User: What surface does this nanobody cover on its target, an interleukin family protein from birds (Neognathae)?

Target: ARDPIRTLSILSYPHSLHKVKSSDRCCVTHHLFNFYIDKVFKHCKTEDSYVNRKISSIANSFLSVKRKLEQCHEQNKCMCGQESTEKFKQILVNYEGLNVTSAAIKSLGELDILLDWMEKSG

Starting nanobody: QVQLQESGGGLVQPGGSLRLSCAASGFTISSYAMSWVRQAPGEGREWVSSITKHLGLPWYADSVKGRFTIARDNVKNTLYLLMDSLKSDDTAVYYCAKTEYFFDDRYFDYWGQGTQVTVSS

This is the structural model for those sequences.
Amino acid sequence: ARDPIRTLSILSYPHSLHKVKSSDRCCVTHHLFNFYIDKVFKHCKTEDSYVNRKISSIANSFLSVKRKLEQCHEQNKCMCGQESTEKFKQILVNYEGLNVTSAAIKSLGELDILLDWMEKSG
Amino acid sequence: QVQLQESGGGLVQPGGSLRLSCAASGFTISSYAMSWVRQAPGEGREWVSSITKHLGLPWYADSVKGRFTIARDNVKNTLYLLMDSLKSDDTAVYYCAKTEYFFDDRYFDYWGQGTQVTVSS
């Protein structure tokens, strides 16, 4: 039987990240990095130590990128328009609609969506 | 033309081990999330395991955690399922599948004939 997590994307429901305007890309990237750091990685502990070590490595890489974004004195240029702000609010609604462990595991699996979006946009 | 050729199944006793292979042609396996799905006689298809495209993170159904390992070899363009501690409930035809993203079951492709795994005492 299909898990409801598999039919409703946290990052893409109802609209793909590819609809984010290029002018909002900096802001959305910063919010998504914060989202993963603050809400996802700390709740993804599994019974597989290899997976746990990879999650820790990914979290450290996200922290490194976040620190670079925060050190840029042009942070006021990382402002989201209304549509992107609503998109991020929808991501949080989708996340909080599941129990925290399920939401975190699903969000970790959806990193491919974020990474594809960053690669194409980039 | 996309092709997936599963192999490595067979007859084994409970507690035994097998390694399944899925040779891919017509696409690069690291460009997709890859999955193993199985179907026992008279049953619907059951998701077994997946591996994500960018980070290679493995995921497993609860029924196989700790016993099965998914792996891929990007040089050989081949997906593997290493099965240990096999039980009679693992008897099924095993298929590999690709999708754009792990959590998007609308795009699962099943190619080839699958490979039969039979676990009997």
């Amino acid at each position: 039987a299909r898990d409801p997590i598999r039919t409703l994307s946290i990052l893409s429901y109802p609209h793909s990240l590819h609809k984010v305007k290029s002018s909002d890309r900096c802001c959305v990237t910063h919010h998504l990095f914060n989202f993963y750091i603050d809400k996802v990685f700390k709740h993804c502990k599994t019974e597989d130590s290899y997976v746990n070590r990879k999650i820790s490595s990914i979290a450290n890489s996200f922290l490194s990128v976040k620190r670079k974004l925060e050190q840029c004195h042009e942070q006021n240029k990382c402002m989201c328009g209304q549509e992107s702000t609503e998109k991020f609010k929808q991501i949080l609604v989708n996340y909080e609609g599941l129990n925290v462990t399920s939401a975190a595991i699903k969000s970790l699996g959806e990193l491919d969506i974020l990474l594809d979006w960053m690669e194409k946009s980039g | 033309q996309v092709q997936l050729q599963e192999s490595g199944g067979g007859l084994v006793q409970p507690g035994g081990s097998l390694r399944l292979s899925c040779a891919a042609s017509g696409f690069t396996i690291s460009s997709y999330a890859m999955s193993w799905v199985r179907q026992a006689p008279g049953e619907g298809r059951e998701w077994v395991s997946s591996i994500t495209k960018h980070l290679g993170l493995p995921w497993y159904a609860d029924s196989v955690k700790g016993r099965f390992t998914i792996a891929r070899d990007n040089v050989k363009n081949t997906l593997y399922l290493l099965m240990d501690s096999l039980k009679s409930d693992d008897t099924a035809v095993y298929y590999c599948a690709k999708t754009e993203y792990f959590f998007d079951d609308r795009y699962f492709d099943y190619w080839g004939q699958g490979t039969q795994v039979t676990v009997s005492s």

Model: It covers a mostly helical face and part of the target's N-terminus. There, the target's hydrophobic Ile58, Leu108, Leu111 and Leu115 lie beside its acidic Asp112 and Asp116. The binder reaches them through its CDR2 and CDR3 loops. All structures and outcomes here are computed, not measured. Numbering runs sequentially along each chain, without an antibody scheme, and each variant is compared with the best design so far, the template.

User: What do L57Q and F103N do?

Model: The variant is predicted to bind worse. In the template, CDR2's Leu57 rests against target Lys54, Ile58 and Leu108, while CDR3's Phe103 lies between the target's N-terminus and its Lys106, Gly109 and Glu110. Polar amides probably fill these spaces poorly, though the variant has no reliable placement.

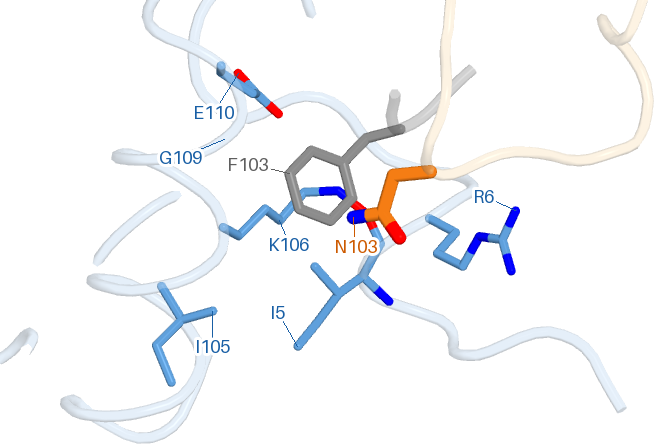
F103N is overlaid on the template's pose near target Ile5, Arg6 and Lys106, with the old side chain gray, the new one orange and target residues blue. Dashes in these pictures mark polar contacts in a single prediction; the text goes by what most predictions agree on, which may be fewer bonds.

User: And H54G with F103Y?

Model: Computed binding goes down. CDR2's His54 touches target Asp112 and Leu115 and hydrogen-bonds to Asp116. Glycine removes that side chain, while tyrosine adds a hydroxyl to the packed ring at binder position 103. Either could hurt, and the new contacts are uncertain.

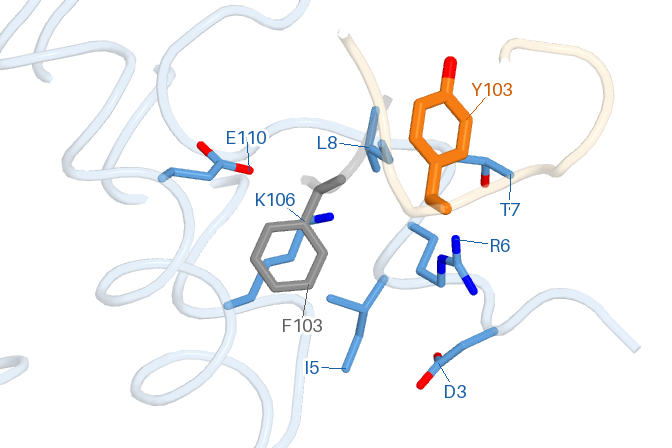
F103Y is overlaid on the template's pose near target Ile5, Arg6, Lys106 and Glu110.

User: What about D104S and F108Y?

Model: They come out about level in the prediction, so the template stays. In CDR3, Asp104 grazes target Arg6 and Phe108 leans on it. Neither replacement keeps a lasting contact, which suggests those interactions contribute little.

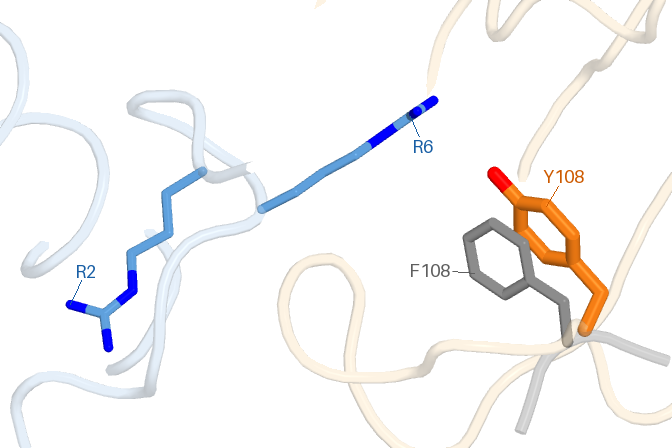
F108Y is shown with target Arg2 and Arg6.

User: How do F102V and D104G fare?

Model: This variant is predicted to bind better and becomes the template. Both old CDR3 residues only brush target Arg6, neither new one holds a contact, and binder Leu55 loses touch with target Leu111. The contacts don't explain the gain, though smaller residues might let the loop settle more easily.

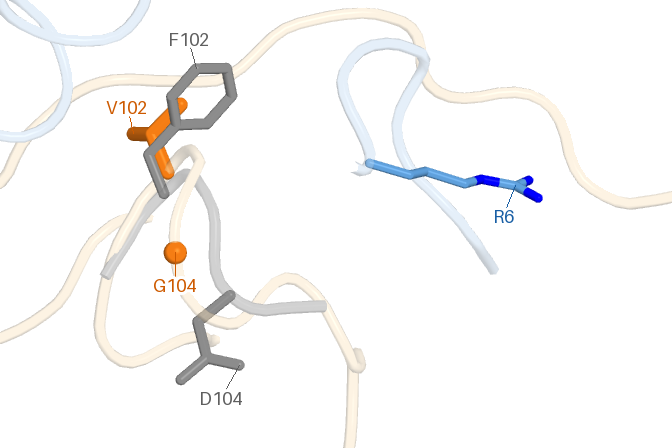
D104G and F102V are shown with target Arg6.

User: What happens with L55F and T99H?

Model: Computed binding goes up, and both changes are carried forward. Like leucine, CDR2's Phe55 makes a backbone hydrogen bond to target Lys54 and meets Ile58 and Leu115, but it also reaches Leu111. The larger ring plausibly fills this hydrophobic patch better. CDR3's His99 has no stable contact, but the binder shifts, so neither change can take sole credit.

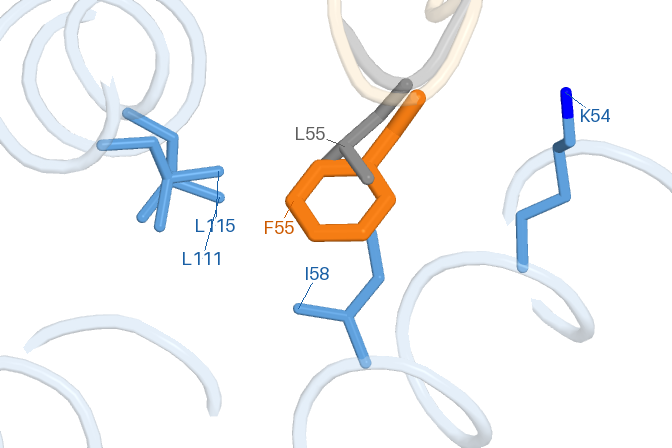
L55F is shown with target Lys54, Ile58, Leu111 and Leu115.

User: What about H54Y, Y101R and D105K?

Model: The variant falls far behind in the prediction, with no dependable pose. The template's His54 hydrogen-bonds to target Asp112, Asp116 and Glu119. In CDR3, Tyr101 lies on target Asp112 and Ile113 and bonds to Asp116, while Asp105 only skims target Ile5. Added positive charge might seem suited to an acidic patch, but it apparently cannot replace that fit.

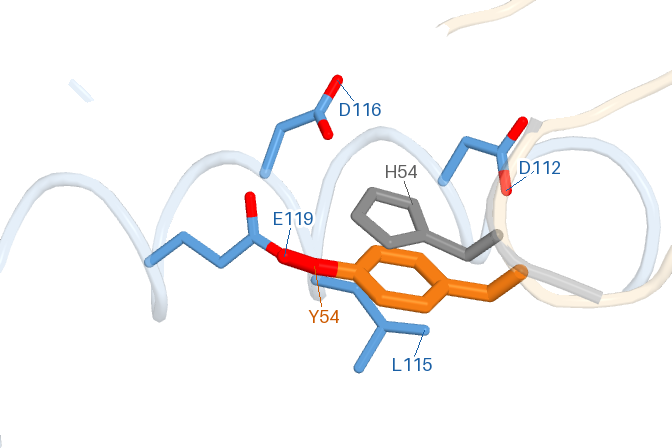
H54Y is shown with target Asp112, Leu115, Asp116 and Glu119.

User: And F55N, Y101F and D105W?

Model: Predicted binding is much worse, and the binder's position is unresolved. Asparagine removes the ring from the target's hydrophobic patch, phenylalanine lacks the hydroxyl that likely bonds to target Asp116, and tryptophan adds bulk near target Ile5. Any of these could contribute.

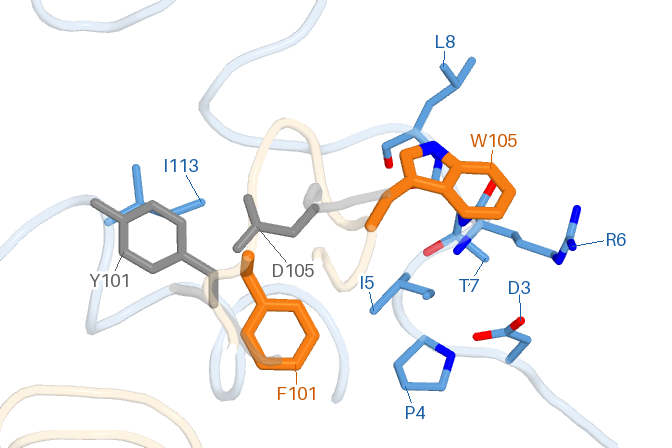
D105W and Y101F are overlaid on the template's pose near target Pro4, Ile5, Arg6 and Ile113.

User: What do H54N and V102F do?

Model: Computed binding drops sharply. Binder Asn54 still bonds to target Asp112 and touches Leu115, but lacks histidine's bonds to Asp116 and Glu119. The shorter side chain may be unable to span these acids. Binder Lys53 also stops resting on Asp116, and the restored Phe102 loses valine's faint touch on target Ile5. A new contact between binder Tyr107 and target Arg2 evidently doesn't compensate.

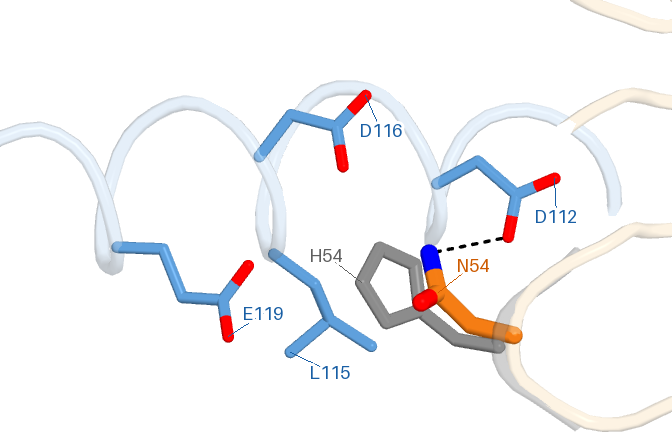
H54N is shown with target Asp112, Leu115, Asp116 and Glu119.

User: How about G56S, L57Y and D105I?

Model: Together they are computed to be strongly unfavorable. The template's Gly56 grazes target Lys54, beside Leu57 on target Ile58 and Leu108. Larger residues might crowd this CDR2 turn, and isoleucine removes a CDR3 charge near target Ile5. Without a trustworthy pose, the cause stays open.

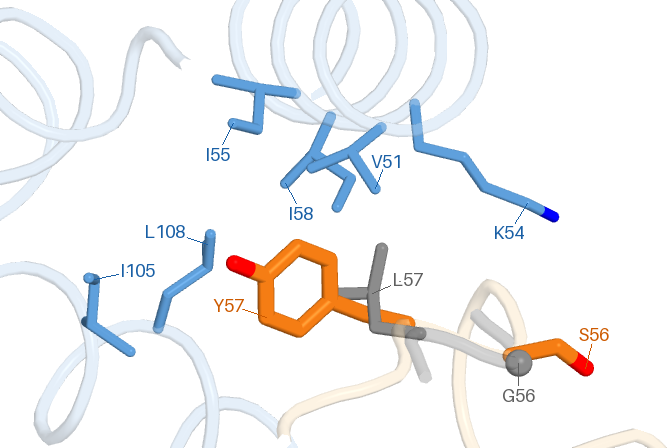
L57Y and G56S are shown with target Val51, Lys54, Ile58 and Leu108.

User: What comes of F55Y, F103R and R106Y?

Model: The variant is predicted to bind far worse and cannot be placed with confidence. Binder Arg106 has no regular contact to lose, but both phenylalanines do. A hydroxyl may be costly among the target's leucines, and arginine may fit poorly where Phe103 covers target Gly109, even with Glu110 nearby.

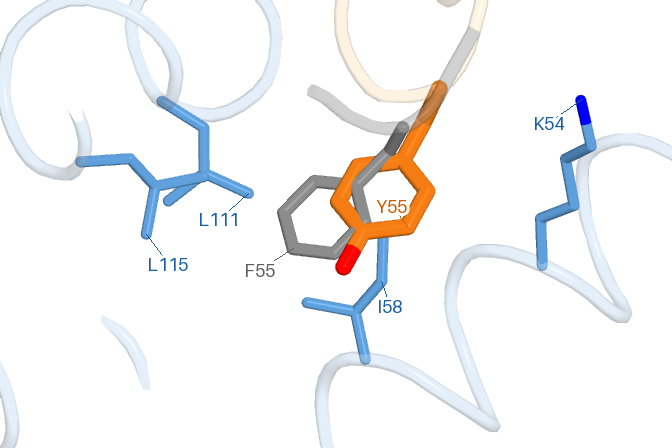
F55Y is shown with target Lys54, Ile58, Leu111 and Leu115.

User: And G56D, P58Q and Y101W?

Model: They come out far behind in the prediction. Binder Trp101 keeps only target Ile113, giving up tyrosine's contacts with Asp112 and Asp116, hydrogen bond included. In CDR2, Gln58 loses proline's contact with target Val51, Asp56 still just brushes target Lys54, and Lys53 no longer lies against Asp112. These losses seem to outweigh a new backbone hydrogen bond from binder Phe103 to target Lys106.

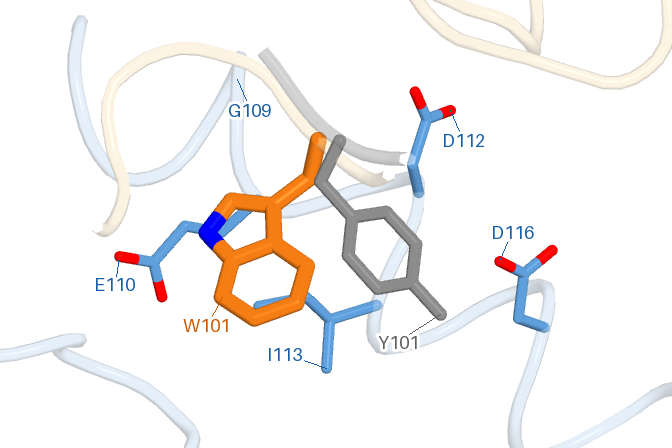
Y101W is shown with target Asp112, Ile113 and Asp116.

User: What about K53N with Y101L?

Model: Computed binding falls steeply, and no clear pose emerges. CDR2's Lys53 forms a salt bridge with target Asp116, which binder Tyr101 also hydrogen-bonds. Asparagine has no charge and leucine no hydroxyl, so the pair probably leaves that acid poorly partnered.

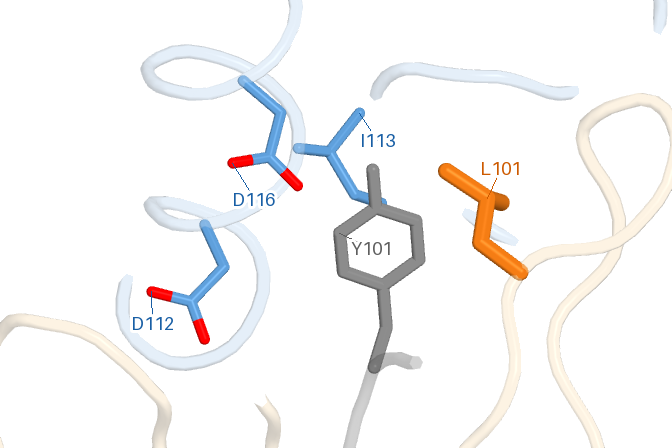
Y101L is overlaid on the template's pose near target Asp112, Ile113 and Asp116.

User: How do E100Y and F103V fare?

Model: The pair is predicted to bind much worse. CDR3's Glu100 sits near the like-charged target Asp116, so replacing it could relieve repulsion. Valine, however, probably cannot cover target Lys106, Gly109 and Glu110 as Phe103 does. The pose is too uncertain to separate these effects.

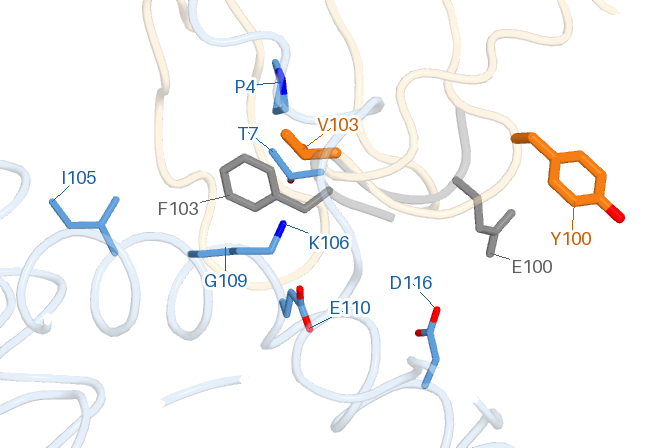
F103V and E100Y are overlaid on the template's pose near target Lys106, Gly109, Glu110 and Asp116.

User: And K53H with H54M?

Model: This is computed to be highly unfavorable. Both CDR2 positions face target Asp112 and Asp116. Mostly neutral histidine is a poor substitute in lysine's salt bridge, and methionine cannot donate histidine's side-chain hydrogen bonds. That is a likely explanation, although the variant's contacts are unresolved.

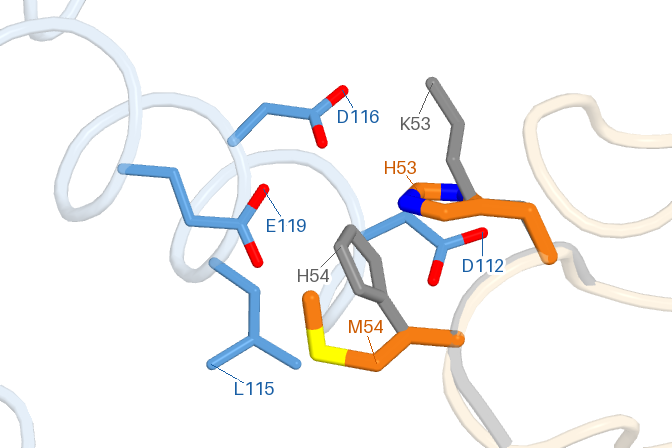
H54M and K53H are overlaid on the template's pose near target Asp112, Asp116 and Glu119.

User: What do D105V and R106I do?

Model: Computed binding goes down a long way, and the binder shifts. Its Asp105 only skims target Ile5, and neither Arg106 nor the replacements hold a contact, so direct interactions don't explain the loss. Adjacent beta-branched residues might restrict the shape of CDR3.

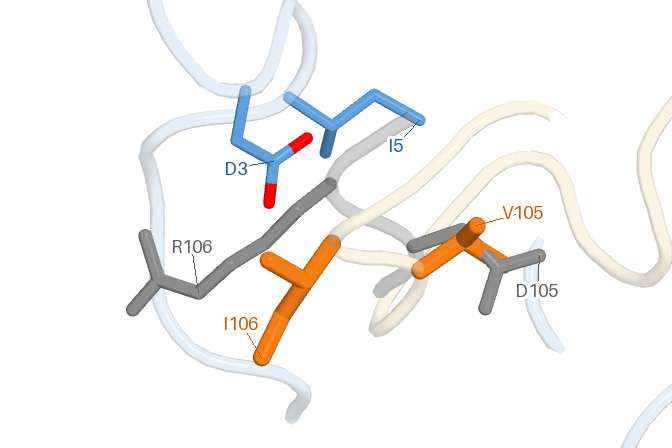
D105V and R106I are shown with target Asp3 and Ile5.

User: What about F55L and E100R?

Model: The variant lands far behind in the prediction. Binder Leu55 loses target Leu111, and Arg100 removes the like-charge pairing with target Asp116 without finding a partner. The pose moves: binder Thr52 and Val102 now meet target Asp112, but Lys53 loses its packing on Asp112 and Asp116, and His54 trades its Asp116 hydrogen bond for one to that residue's backbone. Disturbing this network may be the larger cost.

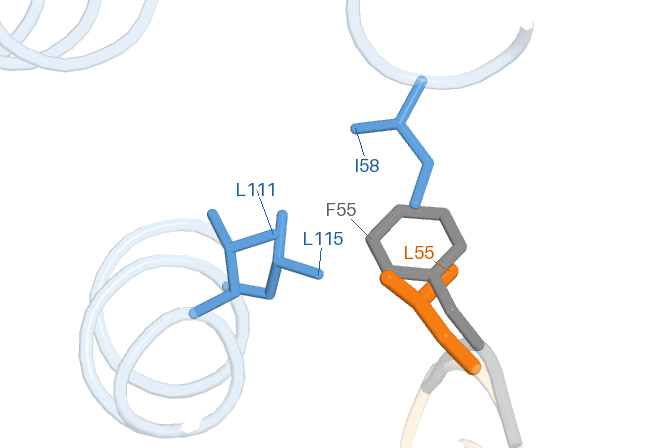
F55L is shown with target Ile58, Leu111 and Leu115.

User: How about R106G, Y107K and F108Y?

Model: This variant is predicted to bind far better and becomes the template. None of the old CDR3 residues holds a contact. Now Gly106 forms a backbone-to-backbone hydrogen bond with target Ile5, Lys107 grazes Ile5, and Tyr108 lies against Ile5 and Asp3, hydrogen-bonding to the latter. The binder backbone also pairs with that of Ile5 through Val102 and Asp105, and with target Pro4 through Gly104, although Leu57 loses target Ile58.

Glycine may let the loop bend around the target's N-terminus, but no change is isolated. F108Y gives no predicted gain alongside D104S, so any benefit from it seems to depend on its neighbors.

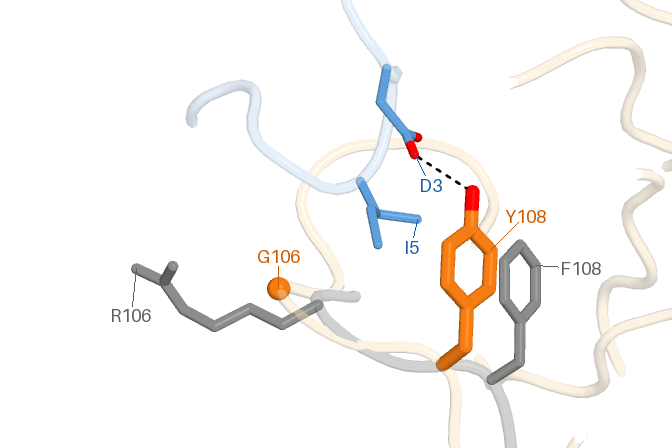
F108Y and R106G are shown with target Asp3 and Ile5.

User: Which design is best overall?

Model: The one carrying L55F, T99H, F102V, D104G, R106G, Y107K and F108Y. It is predicted to bind far better than the start, with a confidently modelled interface.

Its sequence: QVQLQESGGGLVQPGGSLRLSCAASGFTISSYAMSWVRQAPGEGREWVSSITKHFGLPWYADSVKGRFTIARDNVKNTLYLLMDSLKSDDTAVYYCAKHEYVFGDGKYDYWGQGTQVTVSS

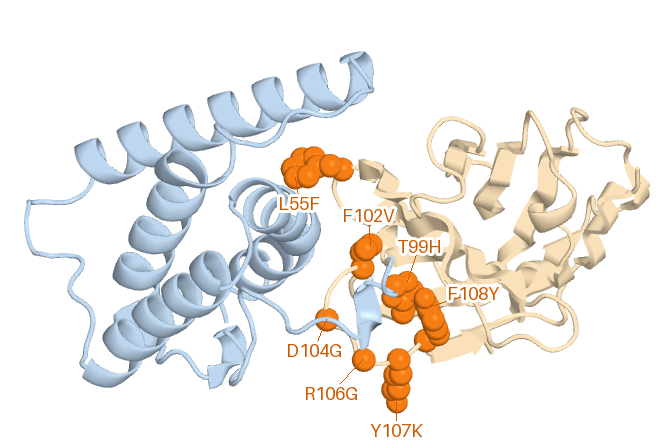
The whole final complex shows the target in pale blue and the binder in pale orange, with side chains that differ from the start as orange spheres.

User: So what does this target want from a binder?

Model: At the target's Asp112 and Asp116, the predictions favor a positive charge and well-placed hydrogen-bond donors: binder Lys53, His54 and Tyr101. On the neighboring helical surface they favor nonpolar side chains, with binder Phe55 on target Ile58, Leu111 and Leu115, the binder's Leu57, Pro58 and Trp59 alongside, and Phe103 over target Gly109. At the target's N-terminus they favor a CDR3 that pairs backbone to backbone, with glycines at 104 and 106 and a tyrosine at 108.

They disfavor variants that replace the acid-facing residues, put polar groups at binder positions 55, 57 or 103, shrink Phe103, or place beta-branched residues at both 105 and 106. Because the changes come in groups, each single-position preference is an inference. Above all, the predictions argue against giving up fitted contacts just to add positive charge near the target's acids.